Target, adenosine monophosphate-protein transferase SoFic: MLNGIEQISKETIVLIAKIRELIFEYKNLLRDNYKFYSQDLLNNLFKHPYTKIEFIERDLGISRITAAKYLNELAKGGLLKKQKLGTGNYYINERLMNLLTMKE

Starting nanobody, numbered sequentially along its chain: QVQLQESGGGLVQPGGSLRLSCAASGTIVSETPLGWYRQAPGKERELVASILISGDTIYAESVEGRFTISRDNVKNTLYLQMNSLKPEDTAMYYCRDYRSKSWGQGTQVTVSS

The two are predicted to dock like this:
Amino acid sequence: MLNGIEQISKETIVLIAKIRELIFEYKNLLRDNYKFYSQDLLNNLFKHPYTKIEFIERDLGISRITAAKYLNELAKGGLLKKQKLGTGNYYINERLMNLLTMKE
Amino acid sequence: QVQLQESGGGLVQPGGSLRLSCAASGTIVSETPLGWYRQAPGKERELVASILISGDTIYAESVEGRFTISRDNVKNTLYLQMNSLKPEDTAMYYCRDYRSKSWGQGTQVTVSS
């Protein structure tokens, strides 16, 4: 009979399902509200619960000015939370962060 | 066929409050992502708030802390509680069903002294 391994596996399956639901809802919100939507952008926003202008610039192959525009528009719309940490600005996917940091 | 009907708009002084309602038919408010948008004269329609199927809420920075989106599953109605209203909040307010891509007809909110 599986025990601790089975319980951890079930919790991971539930977490993955919740993240998939969130990605789907974000995809719809992004496509509906932002002309700059791309699958690469969506994937980047869910790769980690935070991002920076440099990450978007590097990963999407776009200019720093364009990357900043995208992230600031998403923050303005509430899909990301802009937060200054030390010398730089981070853009937090709070709903993904909350899923990943919950202990249930 | 999904139908959305907004109500509750009106004229209010700065600092005042209004509650907008969006009565839905042809869809169930707890089973679709919903949102409130607004459009001021000469401006593009902008997202104000969304409520996800999970119940999680998303707010534009300009309204966070002042507006609250919610839904009532019994009345099948979406709400927007708007507090601490500013002249900048003056706009036509629309509800949106993201799944069906339906819009309501809108309700006017005017914040003026």

All structures and binding outcomes here come from computed models of the complex, not from measurement.

## Round 1: Position 98

Is histidine in place of the binder's Tyr98, in CDR3, tolerated without loss of affinity?

Prediction: Yes, with affinity about unchanged. Tyrosine rests against the target's Leu29 and Asp32, which the smaller histidine only grazes. Elsewhere, binder Ile58 gains contact with target Tyr26, while binder Leu47 leaves target Asn33. The starting sequence remains the working design.

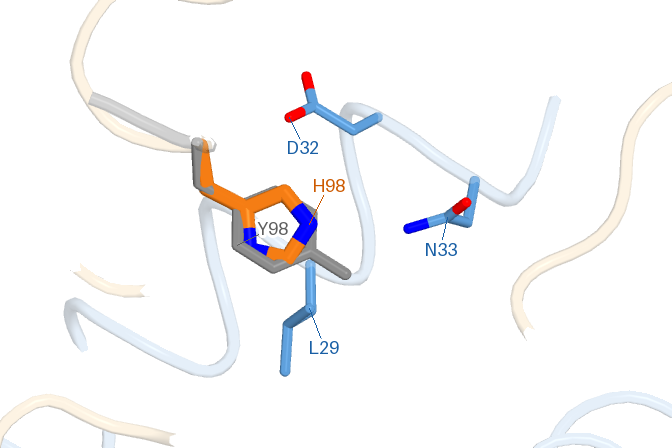
Histidine (orange) in place of Tyr98 (gray), with target Leu29, Asp32 and Asn33 (blue). Each close-up shows one of several predicted models, with close polar atoms joined by dashes; a bond that most other predictions lack is treated as absent in the text.

## Round 2: Positions 57 and 58

Is the interaction likely to be reinforced by glutamate in place of Thr57 and aspartate in place of Ile58, both in CDR2?

Prediction: No, it is likely undermined severely. Thr57 makes a backbone hydrogen bond with target Arg95, and Ile58 lies against target Gly78 and Arg95. The variant cannot be placed reliably. Burying a charge at 58 may be costly, but neither mutation is tested alone.

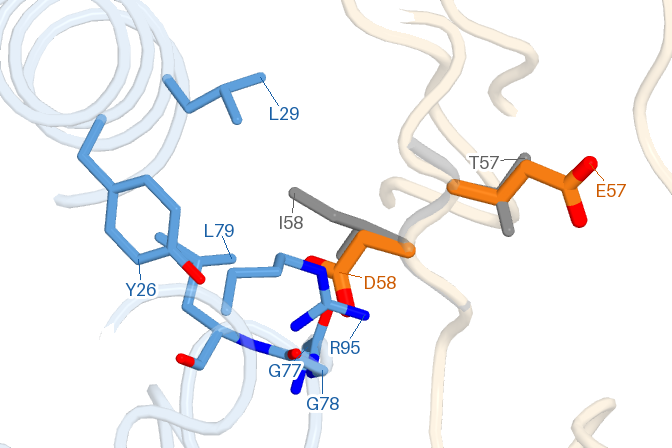
Glutamate at 57 and aspartate at 58, overlaid on the earlier pose, with target Tyr26, Gly78 and Arg95.

## Round 3: Positions 53 and 58

Do glutamine in place of Ile53 and tyrosine in place of Ile58, both in CDR2, raise binding?

Prediction: They don't; they lower it sharply. Ile53 has a backbone hydrogen bond with target Glu25, whose fate is unclear because the variant's position is uncertain. Tyrosine may be too bulky at 58, though glutamine could also contribute.

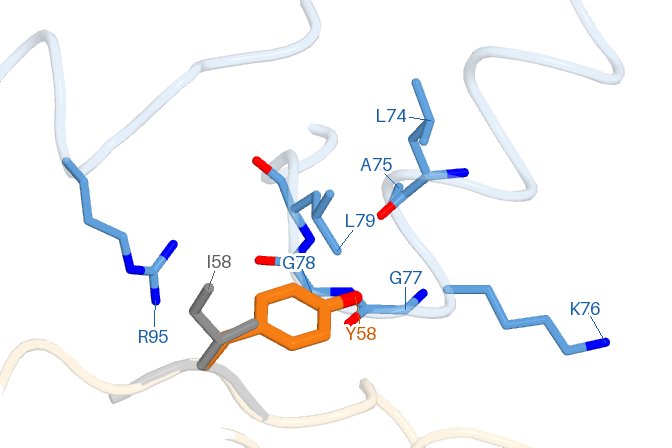
Tyrosine in place of Ile58, overlaid on the earlier pose, with target Gly77, Gly78, Leu79 and Arg95.

## Round 4: Position 58

Does phenylalanine in place of Ile58 reduce the binder's affinity?

Prediction: Yes, greatly. Again no dependable binding arrangement emerges, and here a single mutation is responsible. Phenylalanine is hydrophobic too, so the site beside target Gly78 and Arg95 probably selects for shape as well.

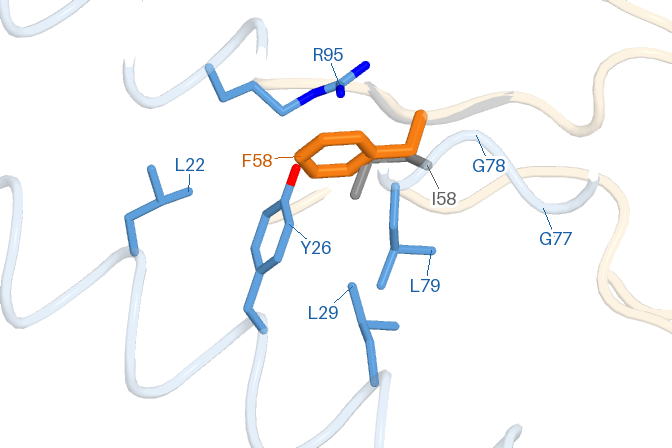
Phenylalanine in place of Ile58, overlaid on the earlier pose, with target Tyr26, Gly78 and Arg95.

## Round 5: Position 33

Would glycine in place of Pro33, in CDR1, make binding worse or better?

Prediction: Better. Proline presses against target Glu25, which glycine hardly reaches, and binder Tyr98 loses its packing against target Asp32. These losses do not explain the gain; perhaps a more flexible loop settles more comfortably. Gly33 joins the working design.

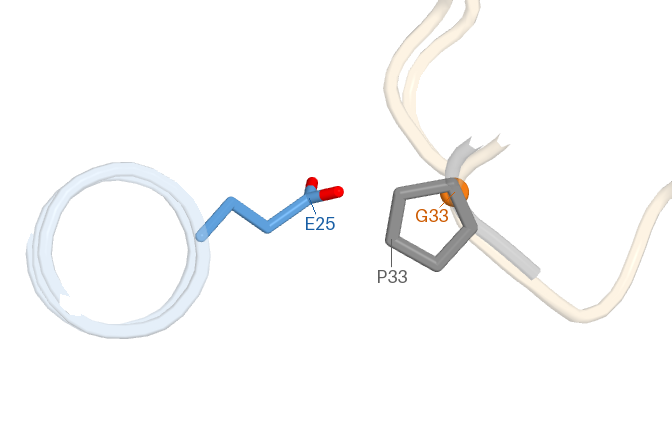
Glycine in place of Pro33, with target Glu25.

## Round 6: Positions 53 and 98

How does a binder with serine in place of Ile53 and histidine in place of Tyr98 compare with the working design?

Prediction: It probably outperforms it. Serine keeps the backbone hydrogen bond with target Glu25 and trades nonpolar packing for hydrogen bonds to Glu21 and Glu25, natural partners for a hydroxyl. Histidine largely withdraws from target Leu29. Binder Lys101 approaches the similarly charged target Arg31, and binder Tyr37 loses its packing against target Asn33. Both mutations are carried forward, though this round cannot divide the credit.

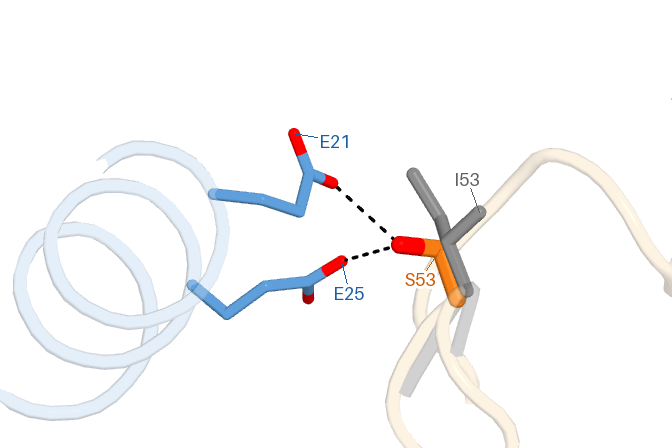
Serine in place of Ile53, with target Glu21 and Glu25.

## Round 7: Position 52

Is serine in place of Leu52, in CDR2, tolerated without loss of affinity?

Prediction: No, much affinity is lost. Leucine lies along target Glu25, which serine scarcely reaches. Neighboring Ser53 loses its hydrogen bonds with that glutamate, and binder Glu61 slips off target Ala75. Leucine's bulk therefore seems to hold the loop in position.

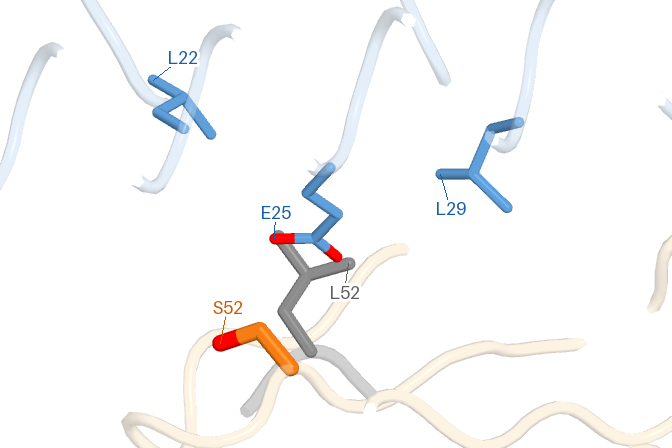
Serine in place of Leu52, with target Leu22, Glu25 and Leu29.

## Round 8: Positions 50 and 52

Are isoleucine in place of Ser50 and tyrosine in place of Leu52, both in CDR2, likely to reinforce the interaction?

Prediction: No, they likely undermine it badly. Ser50 skims target Leu29 and Leu52 meets target Glu25, but the variant's placement is too uncertain to assign contacts. Enlarging both side chains may crowd the target helix.

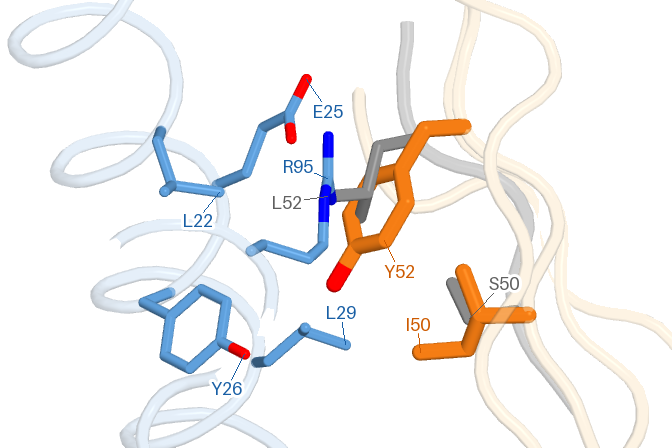
Isoleucine at 50 and tyrosine at 52, with target Glu25, Tyr26 and Leu29.

## Round 9: Position 50

Does threonine in place of the binder's Ser50 raise binding?

Prediction: It does. Threonine keeps the hydroxyl and adds a methyl group, turning a glancing contact with target Leu29 into real packing. That small hydrophobic addition plausibly explains the gain, and Thr50 enters the working design.

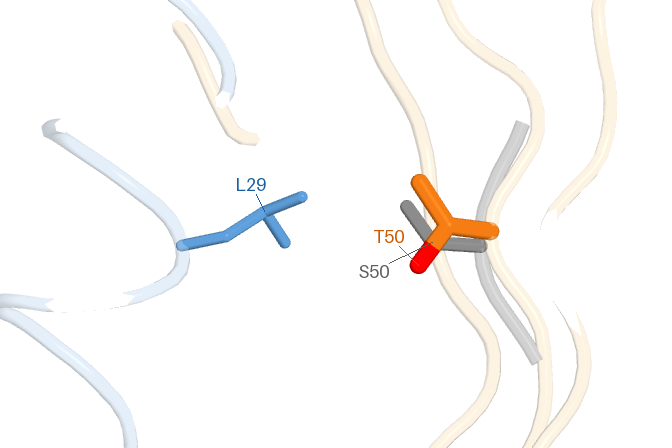
Threonine in place of Ser50, with target Leu29.

## Round 10: Positions 33 and 59

Do histidine in place of Gly33 and histidine in place of CDR2's Tyr59 reduce the binder's affinity?

Prediction: Yes, steeply. His33 leans on target Glu25 and Leu29, while position 59 still only brushes target Gly77 and Gly78. Binder Tyr37 regains hydrogen bonding and packing with target Asn33, but Ile58 parts from target Arg95. Bulk at 33 may shift the binder, although either mutation could be responsible.

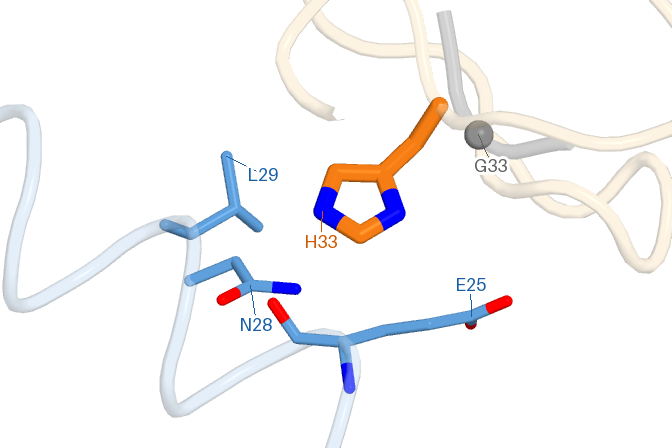
Histidine in place of Gly33, with target Glu25, Asn28 and Leu29.

## Round 11: Positions 50 and 58

Would serine in place of Thr50 and leucine in place of Ile58 make this nanobody a worse or better binder?

Prediction: Worse. Serine gives up the packing against target Leu29. Leucine, branched differently from isoleucine, keeps target Arg95 but exchanges Tyr26 and Gly78 for Leu79. Undoing the threonine gain might account for the decline, so leucine's own effect is unresolved.

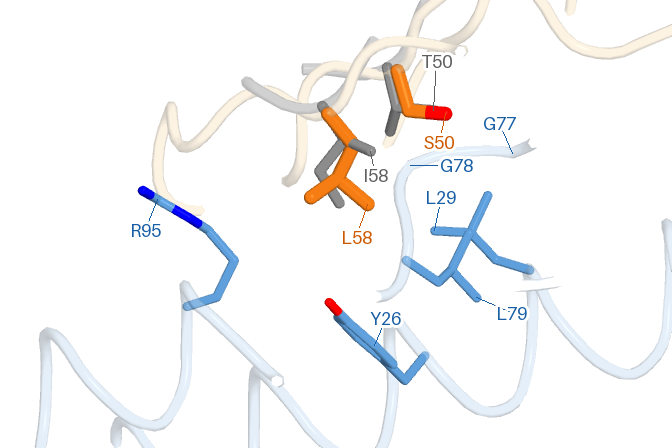
Serine at 50 and leucine at 58, with target Tyr26, Leu29, Gly78, Leu79 and Arg95.

## Round 12: Position 53

How does a binder with valine in place of Ser53 compare with the working design?

Prediction: It probably matches it. The side-chain hydrogen bonds to target Glu21 and Glu25 disappear, but valine nestles against Glu25 and keeps the backbone bond. Packing apparently compensates, and Ser53 stays.

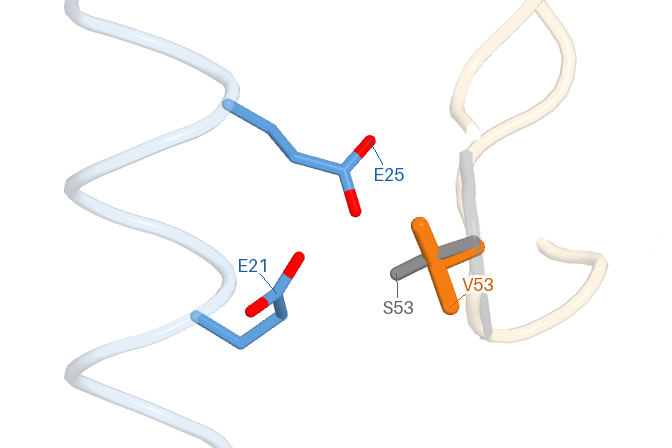
Valine in place of Ser53, with target Glu21 and Glu25.

## Round 13: Position 53 again

Is isoleucine in place of the binder's Ser53 tolerated without loss of affinity?

Prediction: Yes, with affinity essentially level. Isoleucine rests against target Glu21 and Glu25, and the backbone bond again survives. Serine is retained, but this reversal suggests it is not the main source of the gain in round 6.

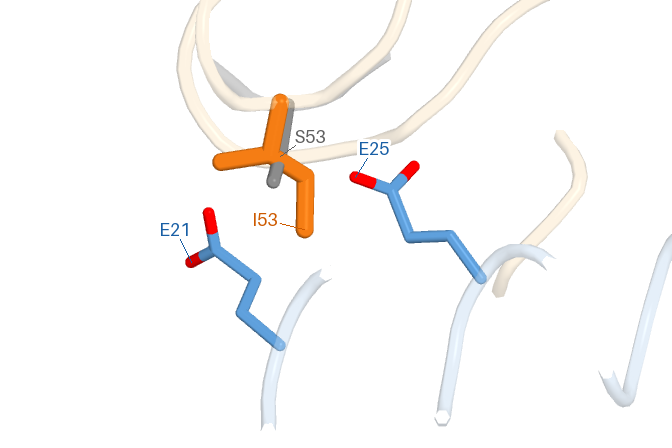
Isoleucine in place of Ser53, with target Glu21 and Glu25.

## Round 14: Positions 54 and 98

Is the interaction likely to be reinforced by alanine in place of CDR2's Ser54 and tyrosine in place of CDR3's His98?

Prediction: No, it is likely weakened greatly. Ser54 has no steady target contact, and alanine only grazes target Glu21. Tyrosine settles against target Leu29, while binder Ile58 loses target Arg95. The contacts do not readily explain so large a drop.

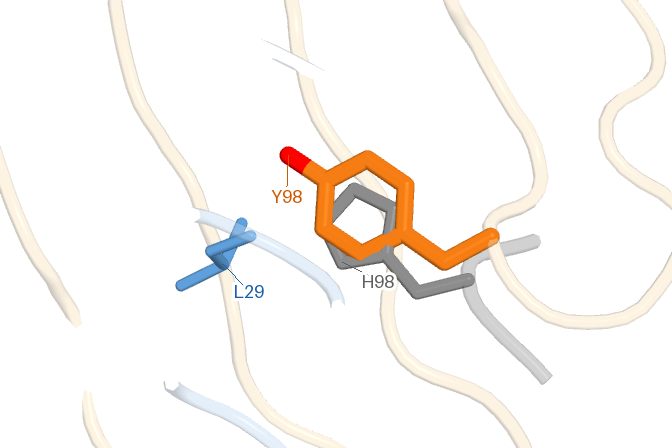
Tyrosine in place of His98, with target Leu29.

## Round 15: Positions 58 and 98

Do valine in place of Ile58 and aspartate in place of His98 raise the nanobody's binding?

Prediction: They don't; they lower it drastically. The shorter valine keeps target Gly78 and Arg95 but misses Tyr26. Aspartate makes only faint contact with target Leu29 and brings negative charge toward a helix bearing Glu25 and Asp32. Lost packing, repulsion or both could be responsible.

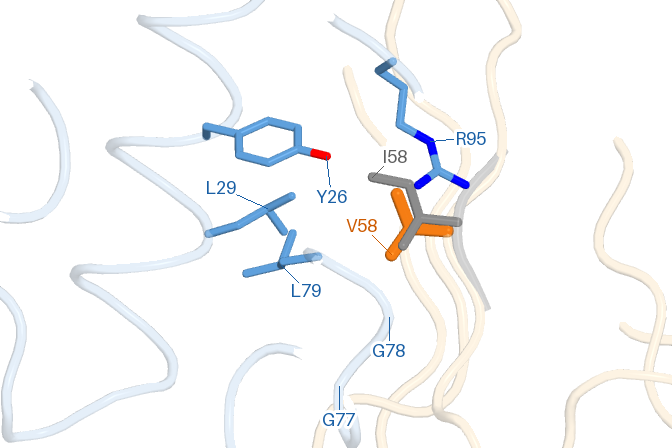
Valine in place of Ile58, with target Tyr26, Gly78 and Arg95.

## Round 16: Position 98

Does tyrosine in place of His98, on its own, reduce the binder's affinity?

Prediction: Yes, though less than when paired with Ala54. Histidine merely skims target Asn28 and Leu29, whereas tyrosine presses against Leu29. Binder Tyr37 regains target Asn33, but Ile58 loses target Arg95, hinting that the larger ring tilts the binder. Since the opposite exchange is neutral in round 1, the preference seems to depend on the surrounding mutations. His98 stays.

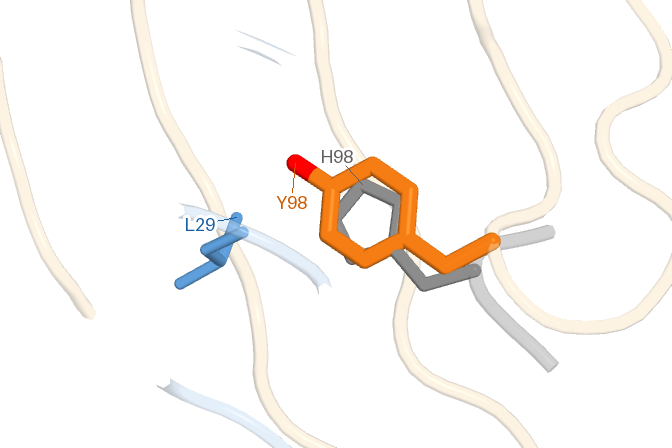
Tyrosine in place of His98, with target Leu29.

## What the target wants

The best design overall carries Gly33, Thr50, Ser53 and His98: QVQLQESGGGLVQPGGSLRLSCAASGTIVSETGLGWYRQAPGKERELVATILSSGDTIYAESVEGRFTISRDNVKNTLYLQMNSLKPEDTAMYYCRDHRSKSWGQGTQVTVSS

It is predicted to bind far better than the starting nanobody, with a confidently modeled interface.

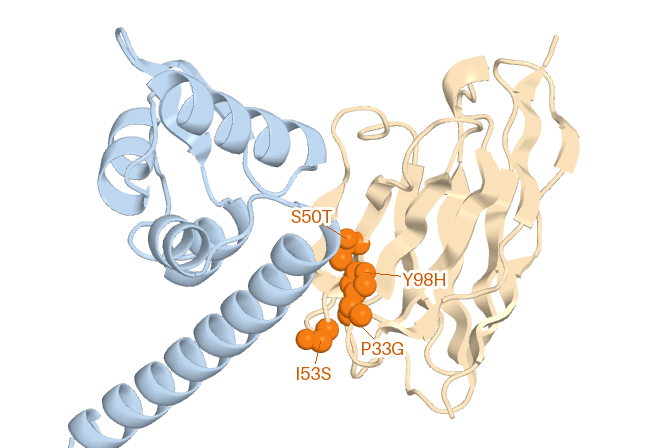
The final complex, with the target pale blue, the binder pale orange and the mutated side chains as orange spheres.

The predictions favor a closely fitted CDR2: threonine at 50 against target Leu29, leucine at 52 against Glu25, and isoleucine at 58 against Tyr26, Gly78 and Arg95. Binder position 53 accepts serine, valine or isoleucine, each preserving the backbone hydrogen bond with target Glu25. In this setting, glycine at 33 and histidine at 98 are favored despite their light contact.

Charged binder residues, untested by mutation, complete the modeled interface. Asp56 forms a salt bridge with target Arg95, Glu64 with target Lys81, and Arg96 and Lys101 with target Asp32, while Glu61 bonds backbone to backbone with target Lys76.

The predictions disfavor an aromatic ring at 58 and serine at 52. Paired mutations also caution, less conclusively, against acidic residues at 57, 58 or 98, extra bulk at 33 or at 50 and 52 together, and alanine at 54. Extra contact is no guarantee of improvement: every variant that gains contacts elsewhere while separating binder Ile58 from target Arg95 is predicted to bind worse.